# Mutating a helical minibinder against a universal stress protein

A leucine at the start of a target helix lay within reach of two of the binder's three helices. The target was a nucleotide-binding universal stress protein of the UspA family, from Streptomycetaceae, and its partner was a 71-residue minibinder.

Target sequence: MNGQGGPGPGRVVVGVSGSLGSLAALRAAAEEARRSGRRLVAVIAWEPPEGEYLYLRHPDPAWAAHWERDARQRLDEAFADAFGGLPTGVEVRKAAVRGRPGPALCTVAHRPDDLLVVGARTRAWRPRARRYVLRHAECPLLTVPAPRAPRGAVRELRRATAQDFALRV

Starting binder: MEELEKKIDELIEQFKAAAKILEKYGINKEFIDYIVAIIENKEKQKESGELDKEKIERYEKYWKELIELLR

Structure prediction before any mutation:
Amino acid sequence: MNGQGGPGPGRVVVGVSGSLGSLAALRAAAEEARRSGRRLVAVIAWEPPEGEYLYLRHPDPAWAAHWERDARQRLDEAFADAFGGLPTGVEVRKAAVRGRPGPALCTVAHRPDDLLVVGARTRAWRPRARRYVLRHAECPLLTVPAPRAPRGAVRELRRATAQDFALRV
Amino acid sequence: MEELEKKIDELIEQFKAAAKILEKYGINKEFIDYIVAIIENKEKQKESGELDKEKIERYEKYWKELIELLR
């Protein structure tokens, strides 16, 4: 299939932090993008570790570039972990956006027909980021929990790991 | 004792056991495929000699998160 997807009316934008919950959100976002014929845009928010205020007192472009590369690498690792590479049948854009998670997500997901996807129990959905997104988002929002397992399955998982690798409590 | 290879082997067995248990209970096929993808990526890294402490720590974190997410 060699057709260039012109931009549809919107994109599926997903926040990626590298946690298992954000990987589940990434997979859900890819499926939604495939189903709706939209591009997938995966966003990782980053800042210099000292924070923007302290960084600006003593700017160091090489230091900032290092942390941008680190963020891009973590985003690549998320795709490797979630899909073994890139998802099939989906046009993907990866974005390392400087800033805090809430503003970064809203900056990218700014079209009314975009869909913003986050994992419900991730850094991108901590109370501060959540308040920011709910106040400023201009598009629909989808939070993605992991599927629940039956209690028998969870109990069996705990028993198997205790028997195989660790002392029992 | 810094026994990274032992931890890697334990993690592989834990994820394989998890995949079998989840499949037995008929958990969503997409989620099972996700667990298998983690195992396959980790096994490839072990074969290529590309494993390092950060990657192992990342997969240990995923295991803890898996149990918490499934609760």

Besides that leucine, L20, the target offered the acidic pair E77 and D81 and a largely nonpolar stretch from A146 to T161. All structures and binding effects here were computed, not measured. Each variant was made by mutating the baseline, the best binder up to that point.

## E to Q at position 13

E13, in the binder's first helix, rested against target F165. The predicted effect of glutamine on binding was essentially null, and the baseline stood. Q13 made no lasting contact, suggesting that neither the charge nor the contact with F165 mattered much.

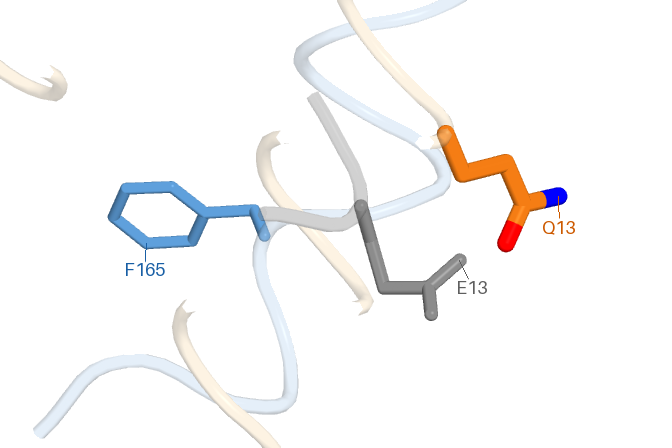
E to Q at position 13 beside target F165, with the old side chain gray, the new one orange and the target blue. Throughout, dashed lines are the polar contacts of just the one model drawn; the description keeps to bonds found in a majority of the models.

## L to M at position 22 and W to F at position 63

Binder L22, in the first helix, had no regular target partner, while W63, in the third, lay against target L157 and T161. The pair was flagged for a predicted affinity gain and became the baseline.

F63 kept both contacts, and M22 found none. Binder F31 moved from target P147 to L20 and L23. The smaller ring may have let the helices settle differently, but neither mutation was tested alone.

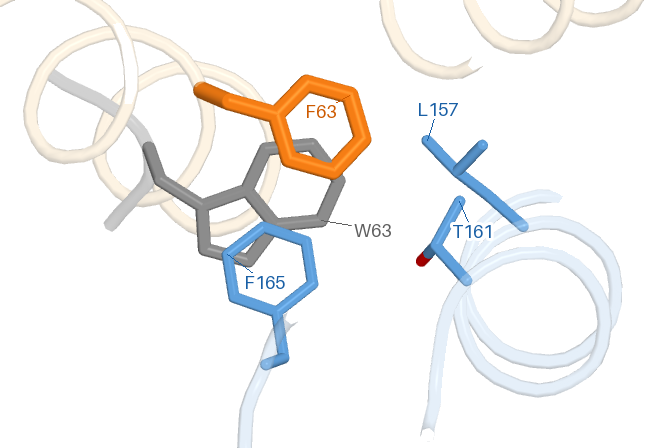
W to F at position 63, with target L157, T161 and F165.

## A to S at position 37

A37, in the binder's second helix, had no persistent contact with the target. Predicted binding after the mutation was far weaker, and alanine stayed. No reliable complex emerged, a result that the contacts did not explain.

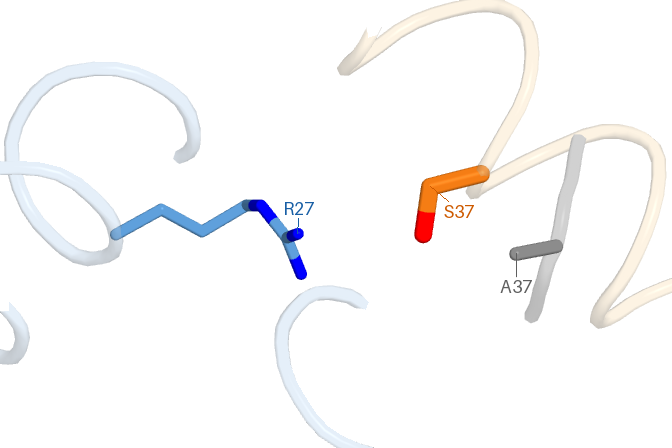
A to S at position 37, with target R27.

## R to L at position 58

R58, in the binder's third helix, lay against target E77 and formed a salt bridge with D81. Should the binder carry leucine there, its affinity was expected to fall sharply. The variant could not be placed with confidence, plausibly because leucine offered no positive charge to this acidic patch.

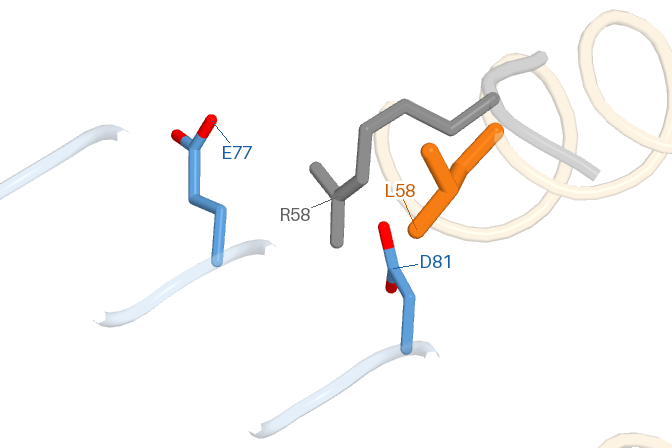
R to L at position 58, overlaid on the baseline pose, with target E77 and D81.

## R to E at position 58 and E to G at position 65

Binder R58 paired with target D81, while E65, farther along the same helix, touched target L20 and hydrogen-bonded to its backbone. With both mutations, modelled binding came out far weaker than for the baseline, and the binding mode was uncertain. Charge repulsion, a lost hydrogen bond or a helix loosened by glycine could each have contributed.

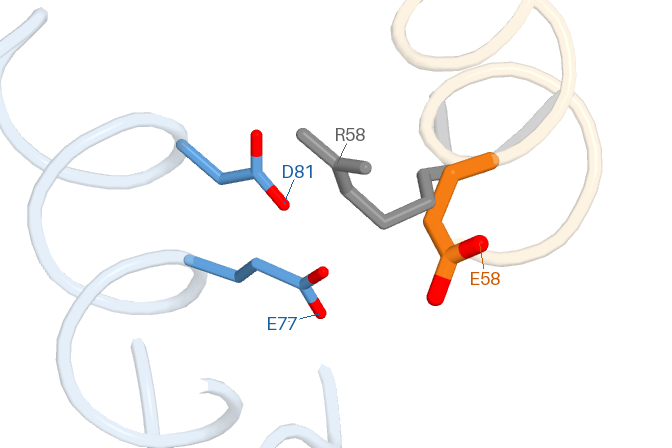
R to E at position 58, overlaid on the baseline pose, with target E77 and D81.

## A to L at position 17 and L to V at position 66

Binder A17, in the first helix, grazed target L157, and L66, in the third, leaned on target L20. The computed effect on binding was strongly unfavorable, with no dependable placement. Leucine may have crowded its neighbors, or the shorter, beta-branched valine may have fitted poorly.

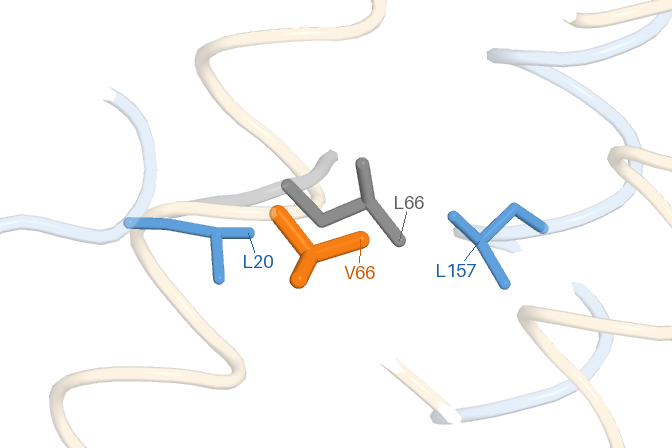
L to V at position 66, with target L20 and L157.

## L to F at position 69

L69, near the end of the binder's third helix, touched target L20, R121 and P147, and its backbone hydrogen-bonded to R121. The mutation was flagged for a predicted affinity loss and was dropped.

F69 met target L20, R121 and A146, without the hydrogen bond. The binder shifted, its F31 trading target L20 and L23 for P147 and its A18 leaving target L157. The ring seemed too bulky for the earlier arrangement.

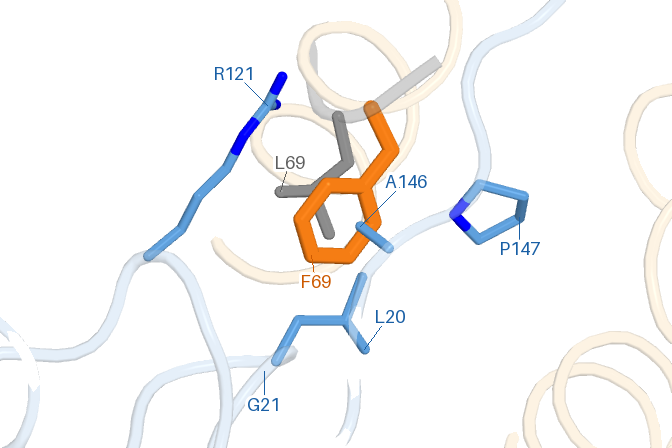
L to F at position 69, with target L20, R121, A146 and P147.

## A to I at position 18

A18, in the binder's first helix, sat against target L157. Computed binding after the mutation was much weaker, and no convincing complex formed. A space suited to a methyl group probably could not hold isoleucine.

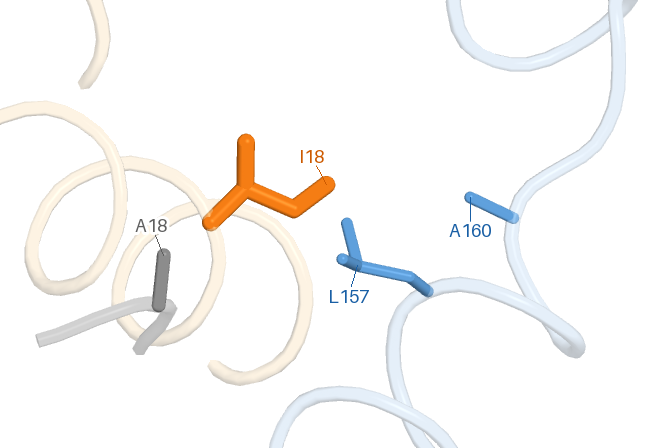
A to I at position 18, with target L157 and A160.

## Q to M at position 14, Y to L at position 34 and L to I at position 69

One mutation fell in each binder helix. Q14 touched target T161, Y34 touched target F83, and L69 met target L20, R121 and P147. Should the binder carry all three, its affinity was predicted to rise greatly, and this variant became the baseline.

M14 stayed on target T161, while I69 met target L20, A146 and P147 and no longer bonded to R121. L34 nestled among target L20, L23, A24 and R27, and binder I35 also reached L20. Closer nonpolar packing on that target helix was a plausible cause, though no single mutation could be credited.

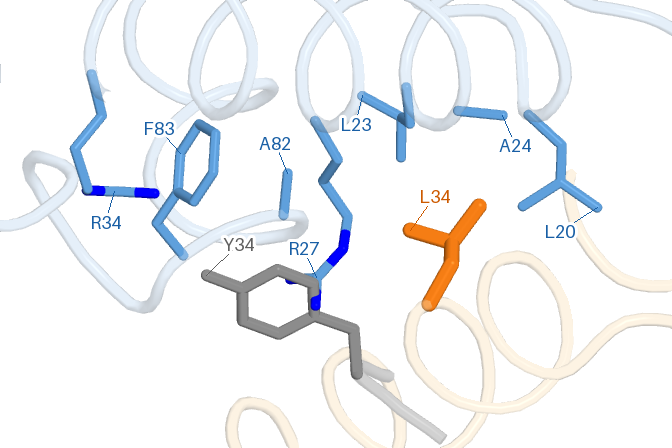
Y to L at position 34, with target L20, L23, A24, R27 and F83.

## E to V at position 65

Binder E65 now lay against target S19 and L20, still hydrogen-bonded to the L20 backbone. With valine, predicted binding came out far below the baseline, and the binder had no well-defined position. Valine's side chain cannot make that bond, which pointed to glutamate as a polar anchor.

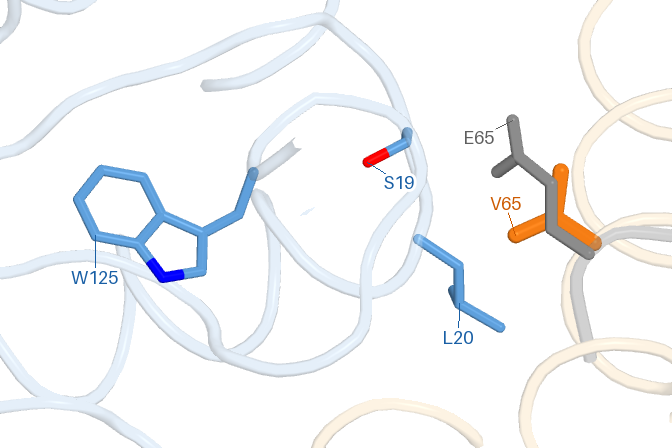
E to V at position 65, with target S19, L20 and W125.

## I to W at position 38, E to N at position 65 and L to V at position 70

Binder I38, in the second helix, brushed target L20 and D81. In the third, E65 held the target's L20 backbone and L70 covered target A149. The modelled effect on binding was severely unfavorable, leaving no trustworthy complex. Tryptophan may have been too large, or asparagine and valine too short to preserve the old contacts.

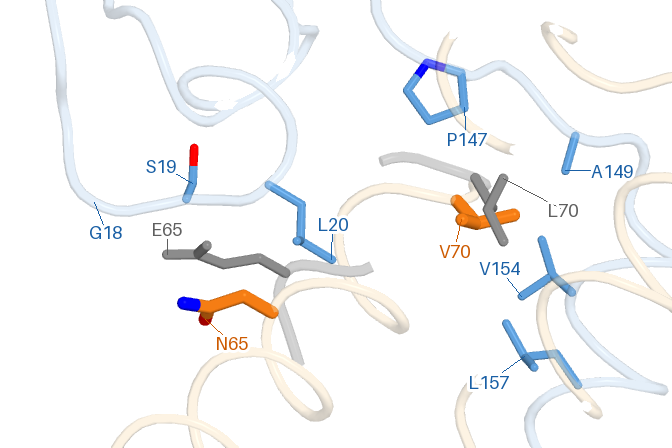
L to V at position 70 and E to N at position 65, with target S19, L20, P147 and A149.

## L to K at position 34

Binder L34 sat among target L20, L23, A24 and R27. Lysine was flagged for a large predicted loss of affinity, and its contacts could not be established. It would probably have placed a positive charge in a nonpolar patch, next to the like charge of R27.

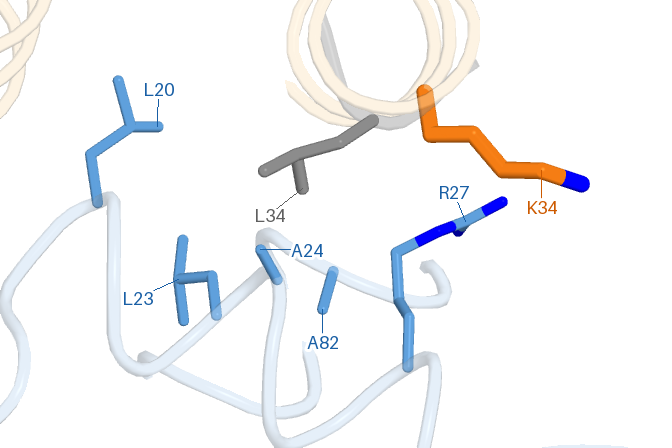
L to K at position 34, overlaid on the baseline pose, with target L20, L23, A24 and R27.

## L to Y at position 34, F to S at position 63 and I to Q at position 67

Binder L34 occupied that same patch, while F63 and I67, in the third helix, touched target T161 and L157 respectively. Predicted binding after these mutations was far weaker, with no secure placement. Earlier baselines had tolerated tyrosine, so the two polar replacements were the likelier, though unproven, cause.

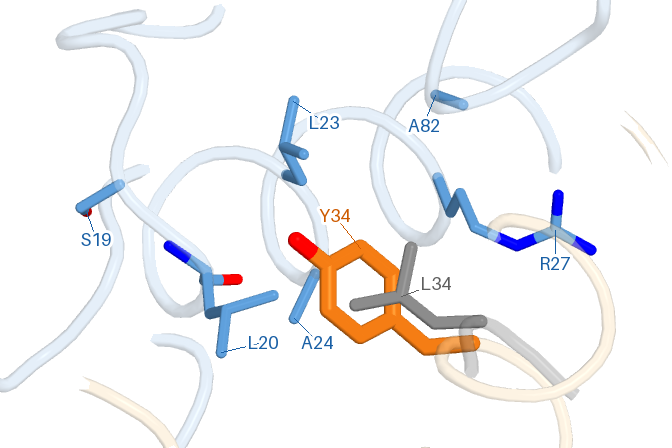
L to Y at position 34, with target L20, L23, A24 and R27.

## A to L at position 37, E to P at position 65 and L to V at position 70

Binder A37 lightly contacted target R27, D81 and A82, E65 bonded to the target's L20 backbone, and L70 rested on target A149. Should the binder carry these mutations, its affinity was expected to drop steeply. No clear binding mode remained. Proline could not supply glutamate's hydrogen bond, and crowding at position 37 or looser packing at 70 may have added to the loss.

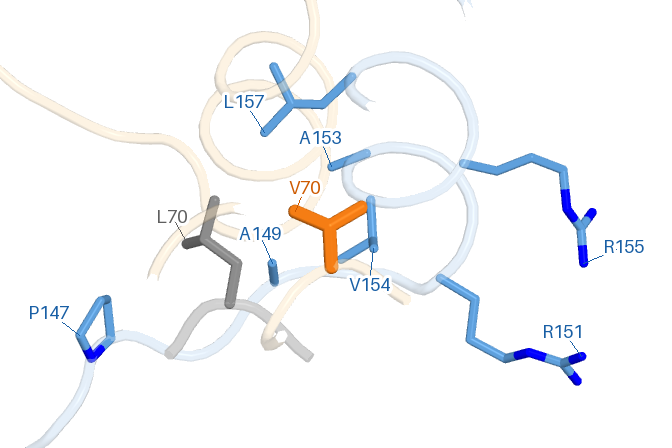
L to V at position 70, overlaid on the baseline pose, with target P147, A149, V154 and L157.

## Y to F at position 62

Y62, in the binder's third helix, lay against target L20, L23 and D81 and hydrogen-bonded to D81. With phenylalanine, modelled binding came out stronger than for the baseline, and the mutation was kept.

F62 touched target S19, L20 and L23. Binder I38 now pressed on target D81, and binder N41 exchanged hydrogen bonds to the target backbone for one to the D81 side chain. Removing the hydroxyl may have freed D81 for that partner while preserving the ring's packing.

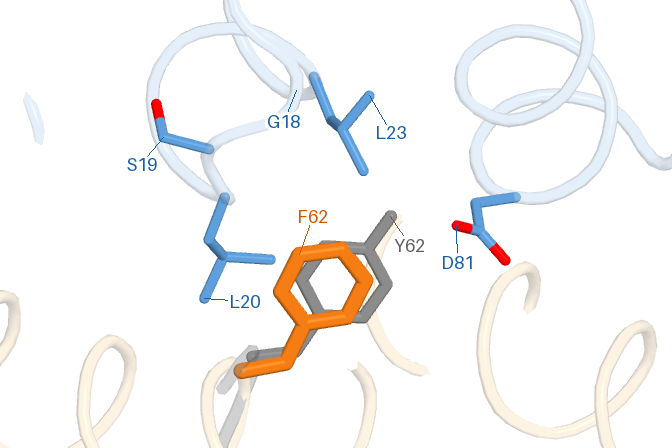
Y to F at position 62, with target S19, L20, L23 and D81.

## K to P at position 64

K64, in the binder's third helix, made no sustained target contact. The predicted effect of proline on binding was favorable, and the variant became the baseline.

P64 had no partner either, although binder K55 gained contact with target E77. Proline usually disrupts helices and might have bent this one usefully, but the contacts gave no clear explanation.

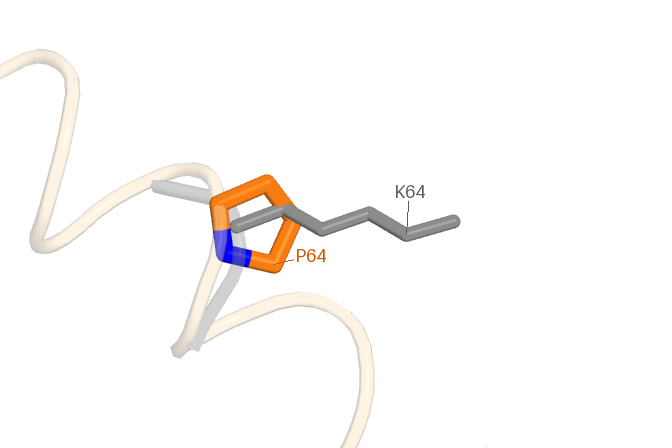
K to P at position 64, with no target residue near enough to draw.

## L to Q at position 34, E to S at position 65 and I to S at position 69

Binder L34 met target L20, L23, A24 and R27, E65 touched target S19 and bonded to the L20 backbone, and I69 lay against target L20 and P147. The set was flagged for a large computed loss of affinity and was not kept. No credible complex emerged, perhaps because three contacts around L20 were disturbed at once.

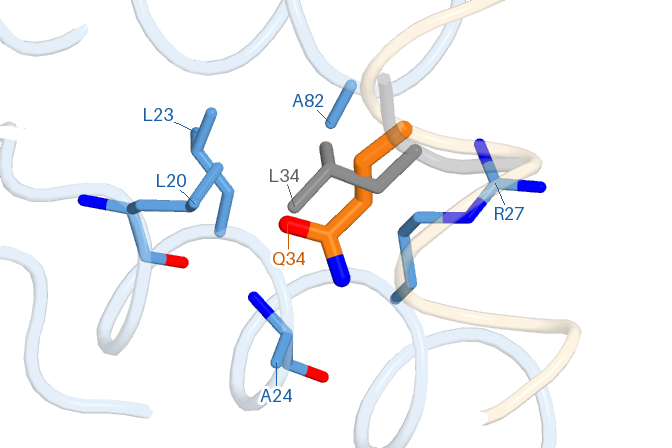
L to Q at position 34, with target L20, L23, A24 and R27.

## The resulting design

The best design was the baseline that gained P64, and it was predicted to bind far better than the start. It also carried M14, M22, L34, F62, F63 and I69.

Final binder: MEELEKKIDELIEMFKAAAKIMEKYGINKEFIDLIVAIIENKEKQKESGELDKEKIERYEKFFPELIEILR

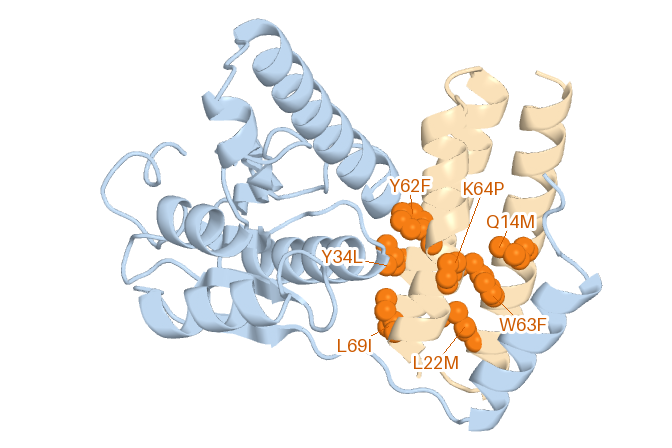
The final complex, with the target pale blue, the binder pale orange and the side chains that differ from the start as orange spheres.

The predictions favored a nonpolar collar around target L20, built from binder F31, L34, I35, F62, L66 and I69, with E65 hydrogen-bonding to the backbone beside it. A second nonpolar group, binder I21, F63 and I67, covered target L157, although these residues were not tested singly. Target E77 and D81 appeared to suit positive or hydrogen-bonding partners, finally binder N41, K42, Q45 and K55. Arginine was also favored over leucine at position 58, though its contacts did not persist in the final complex.

Single mutations argued against lysine at binder position 34, valine at 65, serine at 37, and added bulk at 18 or 69. Every variant that replaced E65 was predicted to bind far more weakly, whereas position 62 did better without its hydroxyl. Overall, the predictions favored closely fitting hydrophobic side chains around the target's leucines, with that glutamate left in place.